# Mutating a minibinder against sulfurtransferase TusC

A tyrosine at the end of a helix is the landmark of this site on TusC, a bacterial sulfurtransferase. Hydrophobic side chains run back from it along the helix toward a pair of glutamates, and the nearby loops carry more charged residues.

Target sequence: MAATGKKVMVTVRKAPHGSIYVQESIEVMFIFATYDMDLSVVFMDDGVLALHPGQDTKGLGIKGFMASLGALVDWEVTKVYVDRQSLKERNIAEDAIISIGKDEETDAPIRPKVLDSAEIAAMMAVQHSLVSF

Starting binder, 69 residues: PKEEIRELFIRLIAAMEEHVRHHPGHKERHKRVVAIVKKFFAIAMNTDDLQTQEDIKKLFEVILDALTN

The starting binder surrounds that tyrosine, target Y35, with M16 and H19 from helix 1, V33 from helix 2 and L67 from helix 3. Each design mutates the incumbent, the best binder so far. Nothing here comes from an assay: all structures and binding effects are a model's predictions.

## 1. K39Y/F40V

K39Y/F40V, applied to the starting design, yields a binder predicted to hold TusC more loosely. In the incumbent's helix 2, K39 forms salt bridges with target E24 and E27, while F40 lies against target E24 and V28. The mutant cannot be placed reliably on the target, so its contacts are unknown. Losing the charge, the aromatic bulk or both could be responsible, and this design cannot separate them.

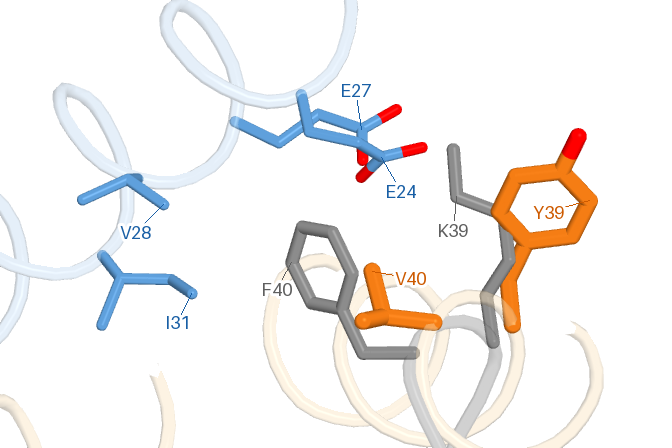
Binder mutations K39Y/F40V, with old side chains in gray, new ones in orange, and target E24, E27, V28 and I31 in blue. Here and below, any dashes link polar atoms that lie close in one sampled model; the description keeps to bonds found in a majority of the models.

## 2. L59G

Once L59G is introduced, the modelled interaction with the target weakens. Binder L59, in helix 3, rests on target V28, and the glycine variant has no dependable docked structure to compare. Glycine removes the side chain and makes the backbone more flexible, so a less stable helix 3 is a plausible cause.

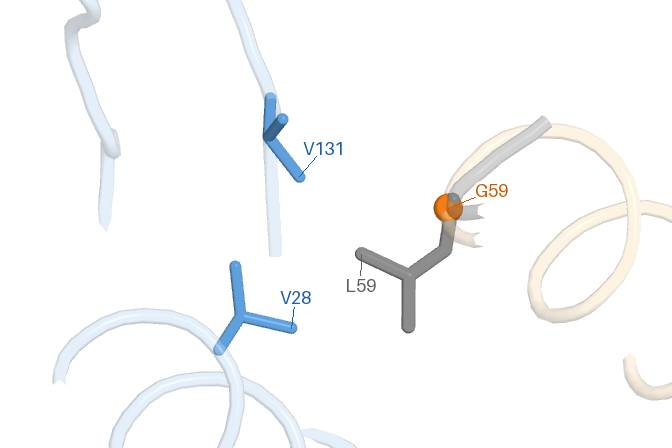
Binder L59G beside target V28 and V131.

## 3. R32M

Against the incumbent, the R32M variant ties on predicted affinity. Binder R32, in helix 2, leans on the rings of target F30 and W75, and methionine does the same. This aromatic patch appears to use the length of the side chain more than its charge. A tie leaves the incumbent in place, so the mutation is dropped.

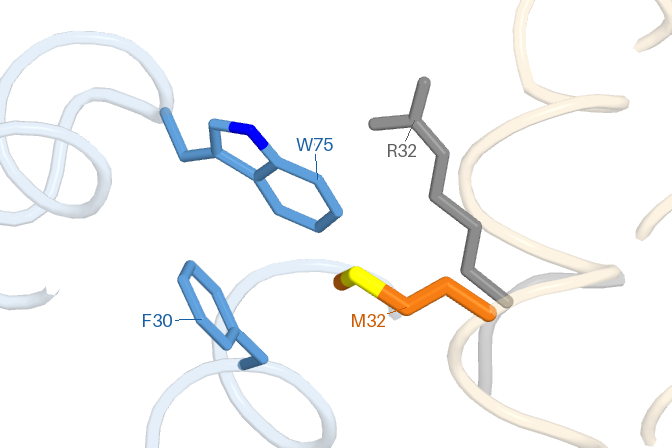
Binder R32M with target F30 and W75.

## 4. I36V

I36V yields a binder computed to be equivalent to the incumbent. Binder I36, in helix 2, sits against target E27 and I31, and valine retains those neighbours. Both side chains are branched and hydrophobic, and the extra carbon of isoleucine seems dispensable here.

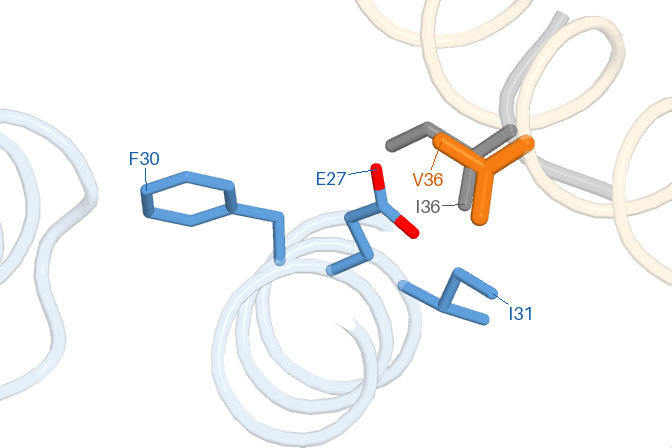
Binder I36V near target E27, F30 and I31.

## 5. N69L

With N69L in place, the predicted interaction persists essentially unaltered. N69, the binder's last residue, lies beyond helix 3 and makes a backbone hydrogen bond with target K6. Leucine finds no lasting contact with the target. Chain ends often fray, which may explain why the bond is worth little.

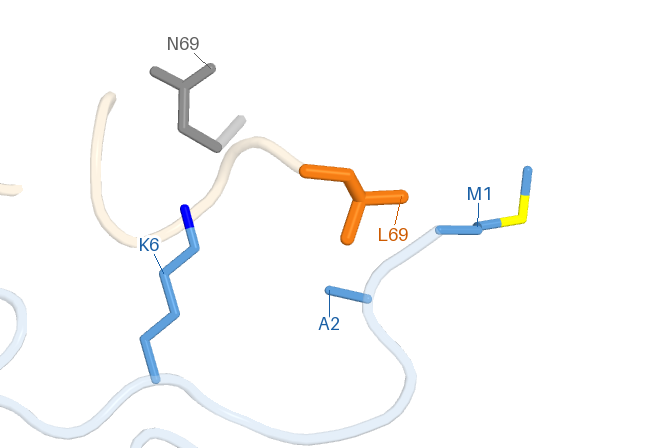
Binder N69L with target M1, A2 and K6.

## 6. A66D

The A66D variant draws level with the incumbent on computed affinity. Binder A66, in helix 3, touches target M37 and has a backbone hydrogen bond with target K6. Aspartate lies against both residues without that bond. The hydrogen bonds from binder H26 to the target T34 backbone and from binder N69 to target K6 also disappear. An acid near a lysine might offset these losses, although no salt bridge appears.

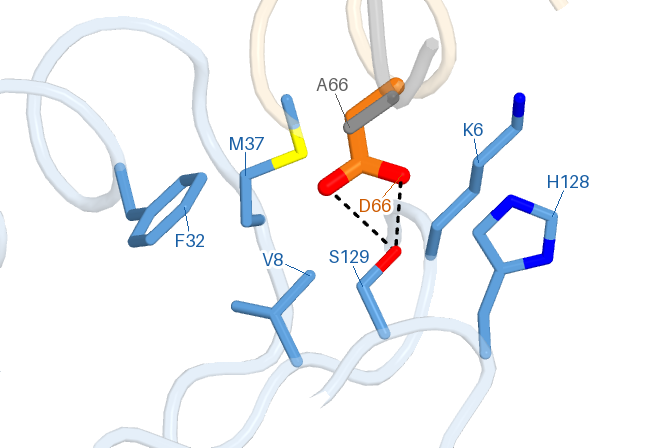
Binder A66D among target K6, V8, F32, M37, H128 and S129.

## 7. N69G

N69G gives a binder expected to hold the target about as well as the incumbent. The terminal backbone hydrogen bond to target K6 is lost, and glycine only grazes that lysine. With leucine and glycine both tolerated, the binder's last side chain probably contributes little.

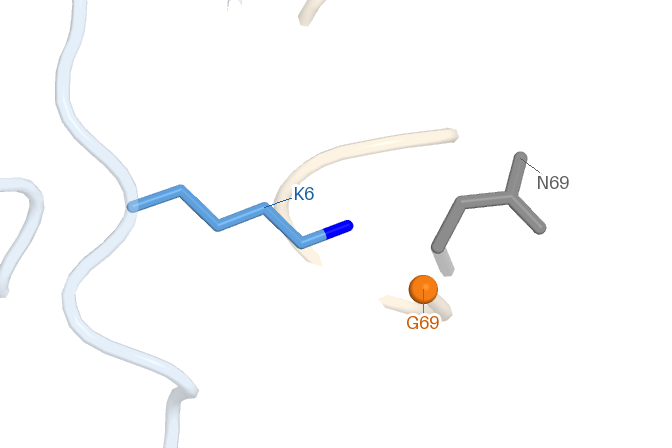
Binder N69G next to target K6.

## 8. I43R

Once I43R is introduced, the predicted interaction between binder and target strengthens. Binder I43, in helix 2, scarcely reaches target E24, whereas arginine forms a salt bridge with it. The likely benefit is that a long, positively charged side chain pairs with a carboxylate to which isoleucine offers almost nothing. This design becomes the incumbent, and I43R is carried forward.

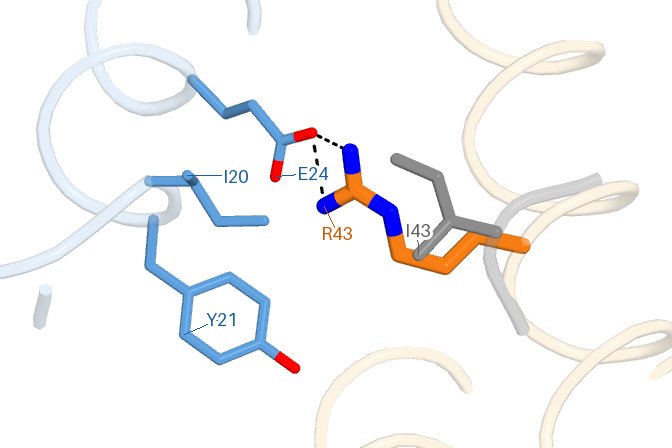
Binder I43R with target I20, Y21 and E24.

## 9. F40Y

Against the new incumbent, the F40Y variant ties on modelled affinity. Binder F40 contacts target E24 and V28. Tyrosine stays on target E24 but trades V28 for E27, to which it also hydrogen bonds, while binder I36 loses its contact with target I31. The polar gain may roughly balance the lost hydrophobic packing. F40 stays.

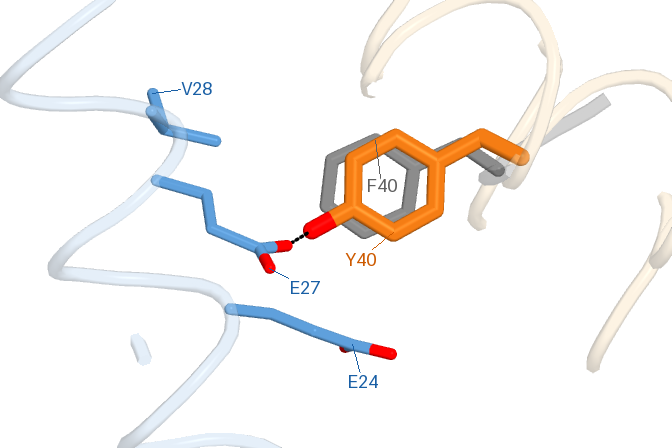
Binder F40Y beside target E24, E27 and V28.

## 10. N69E

N69E, applied to the incumbent, yields a binder of equivalent predicted strength. The terminal glutamate rests against target K6 in place of the asparagine's backbone hydrogen bond. Binder D65 gains a salt bridge with that lysine, and binder V62 meets target S129. These additions bring no clear benefit, again suggesting a permissive chain end.

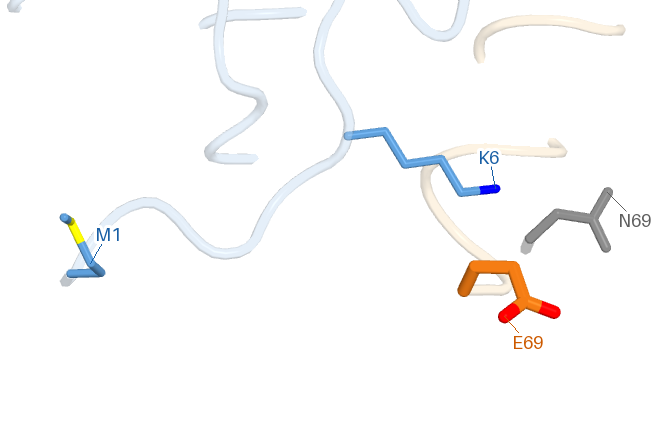
Binder N69E with target M1 and K6.

## 11. V37K

When V37K is introduced, the computed interaction weakens. Valine and lysine at this helix 2 position both merely brush target I31. Elsewhere, binder H19 gains contact with target D36, and binder R29 forms a salt bridge with target E76, so the contacts do not explain the loss. One possibility is that valine supports the binder's own hydrophobic packing, where a charge would be costly. V37 stays.

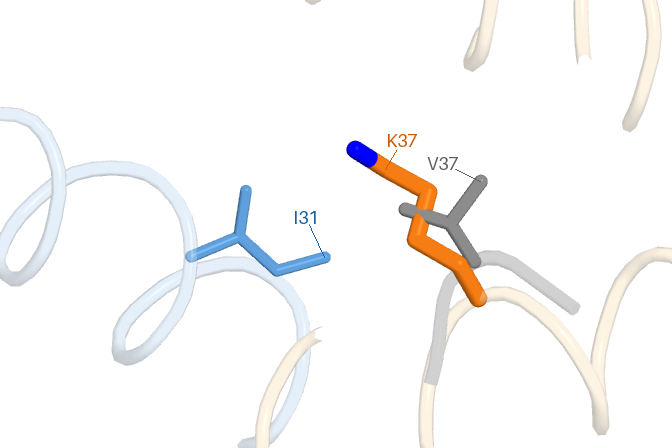
Binder V37K near target I31.

## 12. K39Y

The K39Y variant matches the incumbent on predicted affinity. In this background, binder K39 has a salt bridge with target E27, while tyrosine lies against target E24 and hydrogen bonds to it. Binder R32 picks up a salt bridge with target E27, perhaps compensating. Binder R29 shifts from target W75 to F30, and binder H26 and H30 lose their hydrogen bonds to target T34 and Y35, respectively.

The tie casts suspicion on F40V in design 1. However, F40V is not tested alone, and binder R43 may now cushion the loss of the lysine. K39 stays.

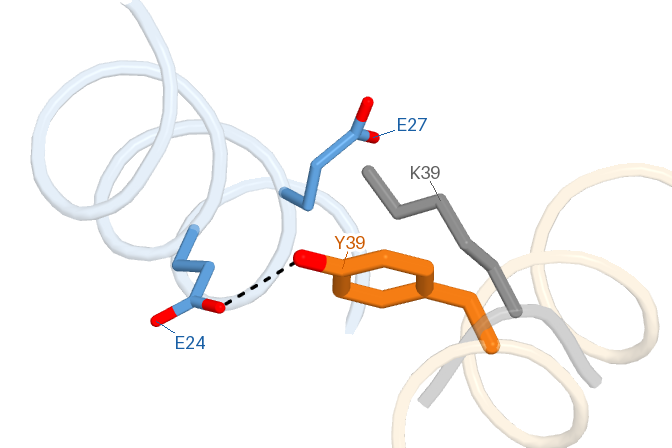
Binder K39Y with target E24 and E27.

## 13. L59E

L59E yields a binder modelled as equivalent to the incumbent. The leucine's contact with target V28 gives way to a glutamate that touches target F133 and sits near the like charge of target E24. Binder A66 and L67 lose target M37. Meanwhile, binder H26 settles against target T34, binder V33 reaches target W75, and binder R29 pairs with target E76.

These gains may offset the losses and the repulsion. Since glutamate is tolerated and glycine is not, position 59 seems to need a helix-compatible side chain more than leucine in particular.

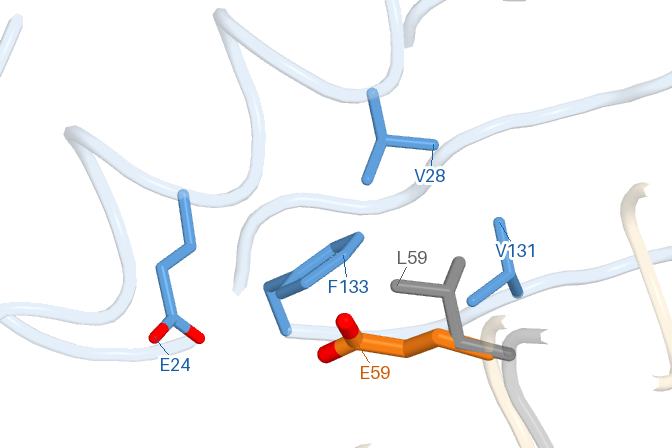
Binder L59E among target E24, V28, V131 and F133.

## 14. L67W

With L67W introduced, the predicted interaction weakens. Leucine and tryptophan at this helix 3 position both contact target Y35 and M37, and binder R29 gains a salt bridge with target E76. Nothing in those contacts accounts for the decline, though the large, rigid indole may fit awkwardly in a space that suits leucine. L67 stays.

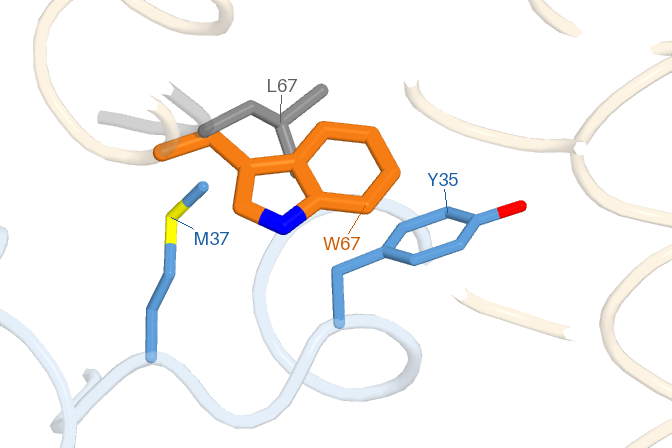
Binder L67W beside target Y35 and M37.

## 15. A66S

Against the incumbent, the A66S variant ties on expected affinity. Serine keeps the alanine's contact with target M37 but lacks its backbone hydrogen bond to target K6, and binder L67 comes away from target M37. As with aspartate, a small polar residue and the loss of that bond appear acceptable at binder position 66.

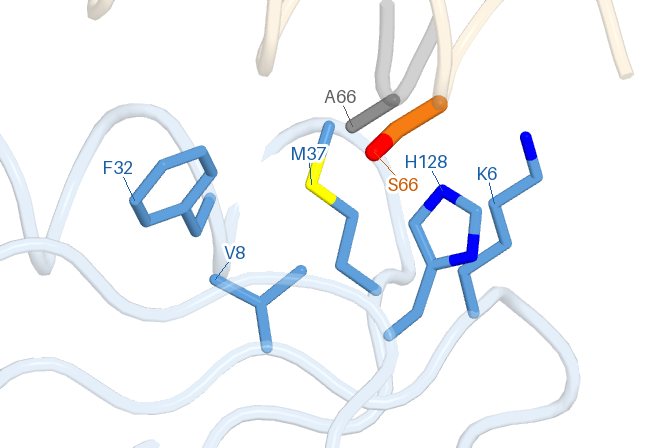
Binder A66S with target K6, V8, F32, M37 and H128.

## 16. H19W

H19W, applied to the incumbent, yields a binder predicted to hold the target more tightly. Binder H19, in helix 1, lies against target Y35, and tryptophan extends that contact to target D36. Binder H26 switches its hydrogen bond from the target T34 backbone to D36, binder R29 moves from target W75 to F30, and binder D65 loses its backbone hydrogen bond to target K6.

The broader ring probably helps by covering more surface at the end of the target helix. Tryptophan also meets target Y35 in design 14, with the opposite result, so its placement seems to matter. H19W joins I43R in the incumbent.

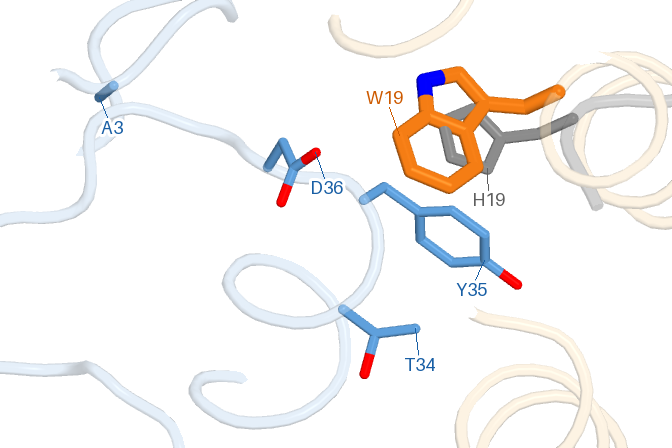
Binder H19W near target A3, T34, Y35 and D36.

## 17. H26R/A66G

Once H26R/A66G is introduced, the modelled interaction strengthens. Binder H26, in the loop between helices 1 and 2, hydrogen bonds to target D36. Arginine forms salt bridges with target D36 and E76 and hydrogen bonds to the backbone of target A33 and T34. In helix 3, binder A66 rests on target M37, whereas glycine only skims target K6 and M37. Binder R32 and V62 gain contact with target W75 and S129, respectively, and binder D65 recovers its backbone hydrogen bond to target K6.

Arginine is chemically well suited to the end of a helix, where backbone carbonyls are exposed, especially with acids nearby. Neither mutation is tested alone, however, so the gain belongs to the pair. Both are kept.

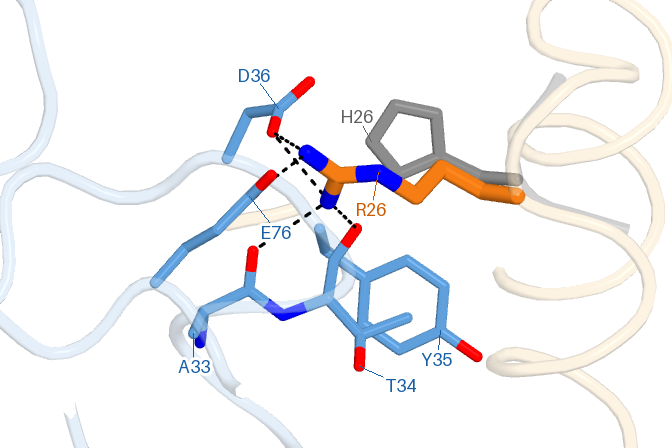
Binder H26R with target A33, T34, Y35, D36 and E76.

## The best design

Design 17, carrying H19W/H26R/I43R/A66G, is the best overall. It is predicted to bind far better than the starting design, and its interface is modelled with confidence.

Final binder sequence: PKEEIRELFIRLIAAMEEWVRHHPGRKERHKRVVAIVKKFFARAMNTDDLQTQEDIKKLFEVILDGLTN

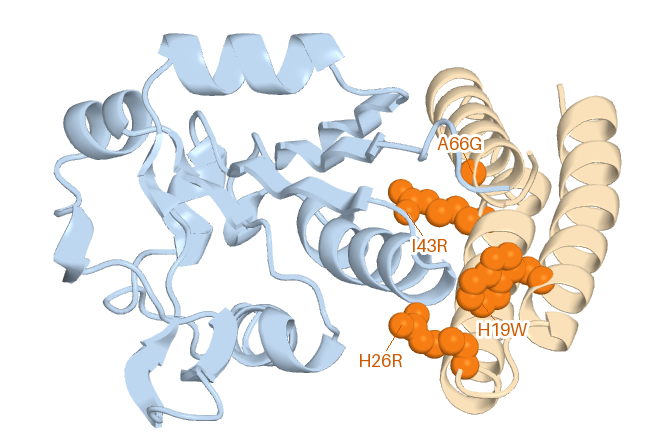
The final complex, with the target in pale blue, the binder in pale orange and the side chains that differ from the start as orange spheres.

## What TusC wants from a binder

The predictions favor a hydrophobic centre flanked by positive charge. At the centre, binder M16, W19, V33 and L67 enclose target Y35, with tryptophan preferred to histidine at position 19 and leucine preferred to tryptophan at 67. Binder I36, F40, L59, V62 and I63 cover the strip formed by target V28, I31, F32 and V131. Position 36 accepts isoleucine or valine, and position 40 phenylalanine or tyrosine. Binder M16, V33, V62 and I63 are never varied, so their roles rest on modelled contacts alone.

On the flanks, the predictions favor arginine within reach of the target's acids. Binder R43 pairs with target E24. Binder R26, favored in combination with G66, engages target D36, E76 and the backbone at the helix end. Binder positions 32, 39, 66 and 69 are more forgiving, with every single mutation tried there ending in a tie.

The predictions argue against glycine at binder position 59, lysine at 37, tryptophan at 67 and the combination K39Y/F40V. They also caution against judging a design by a new salt bridge alone: the one between binder R29 and target E76 appears in designs that lose or tie, as well as in the best.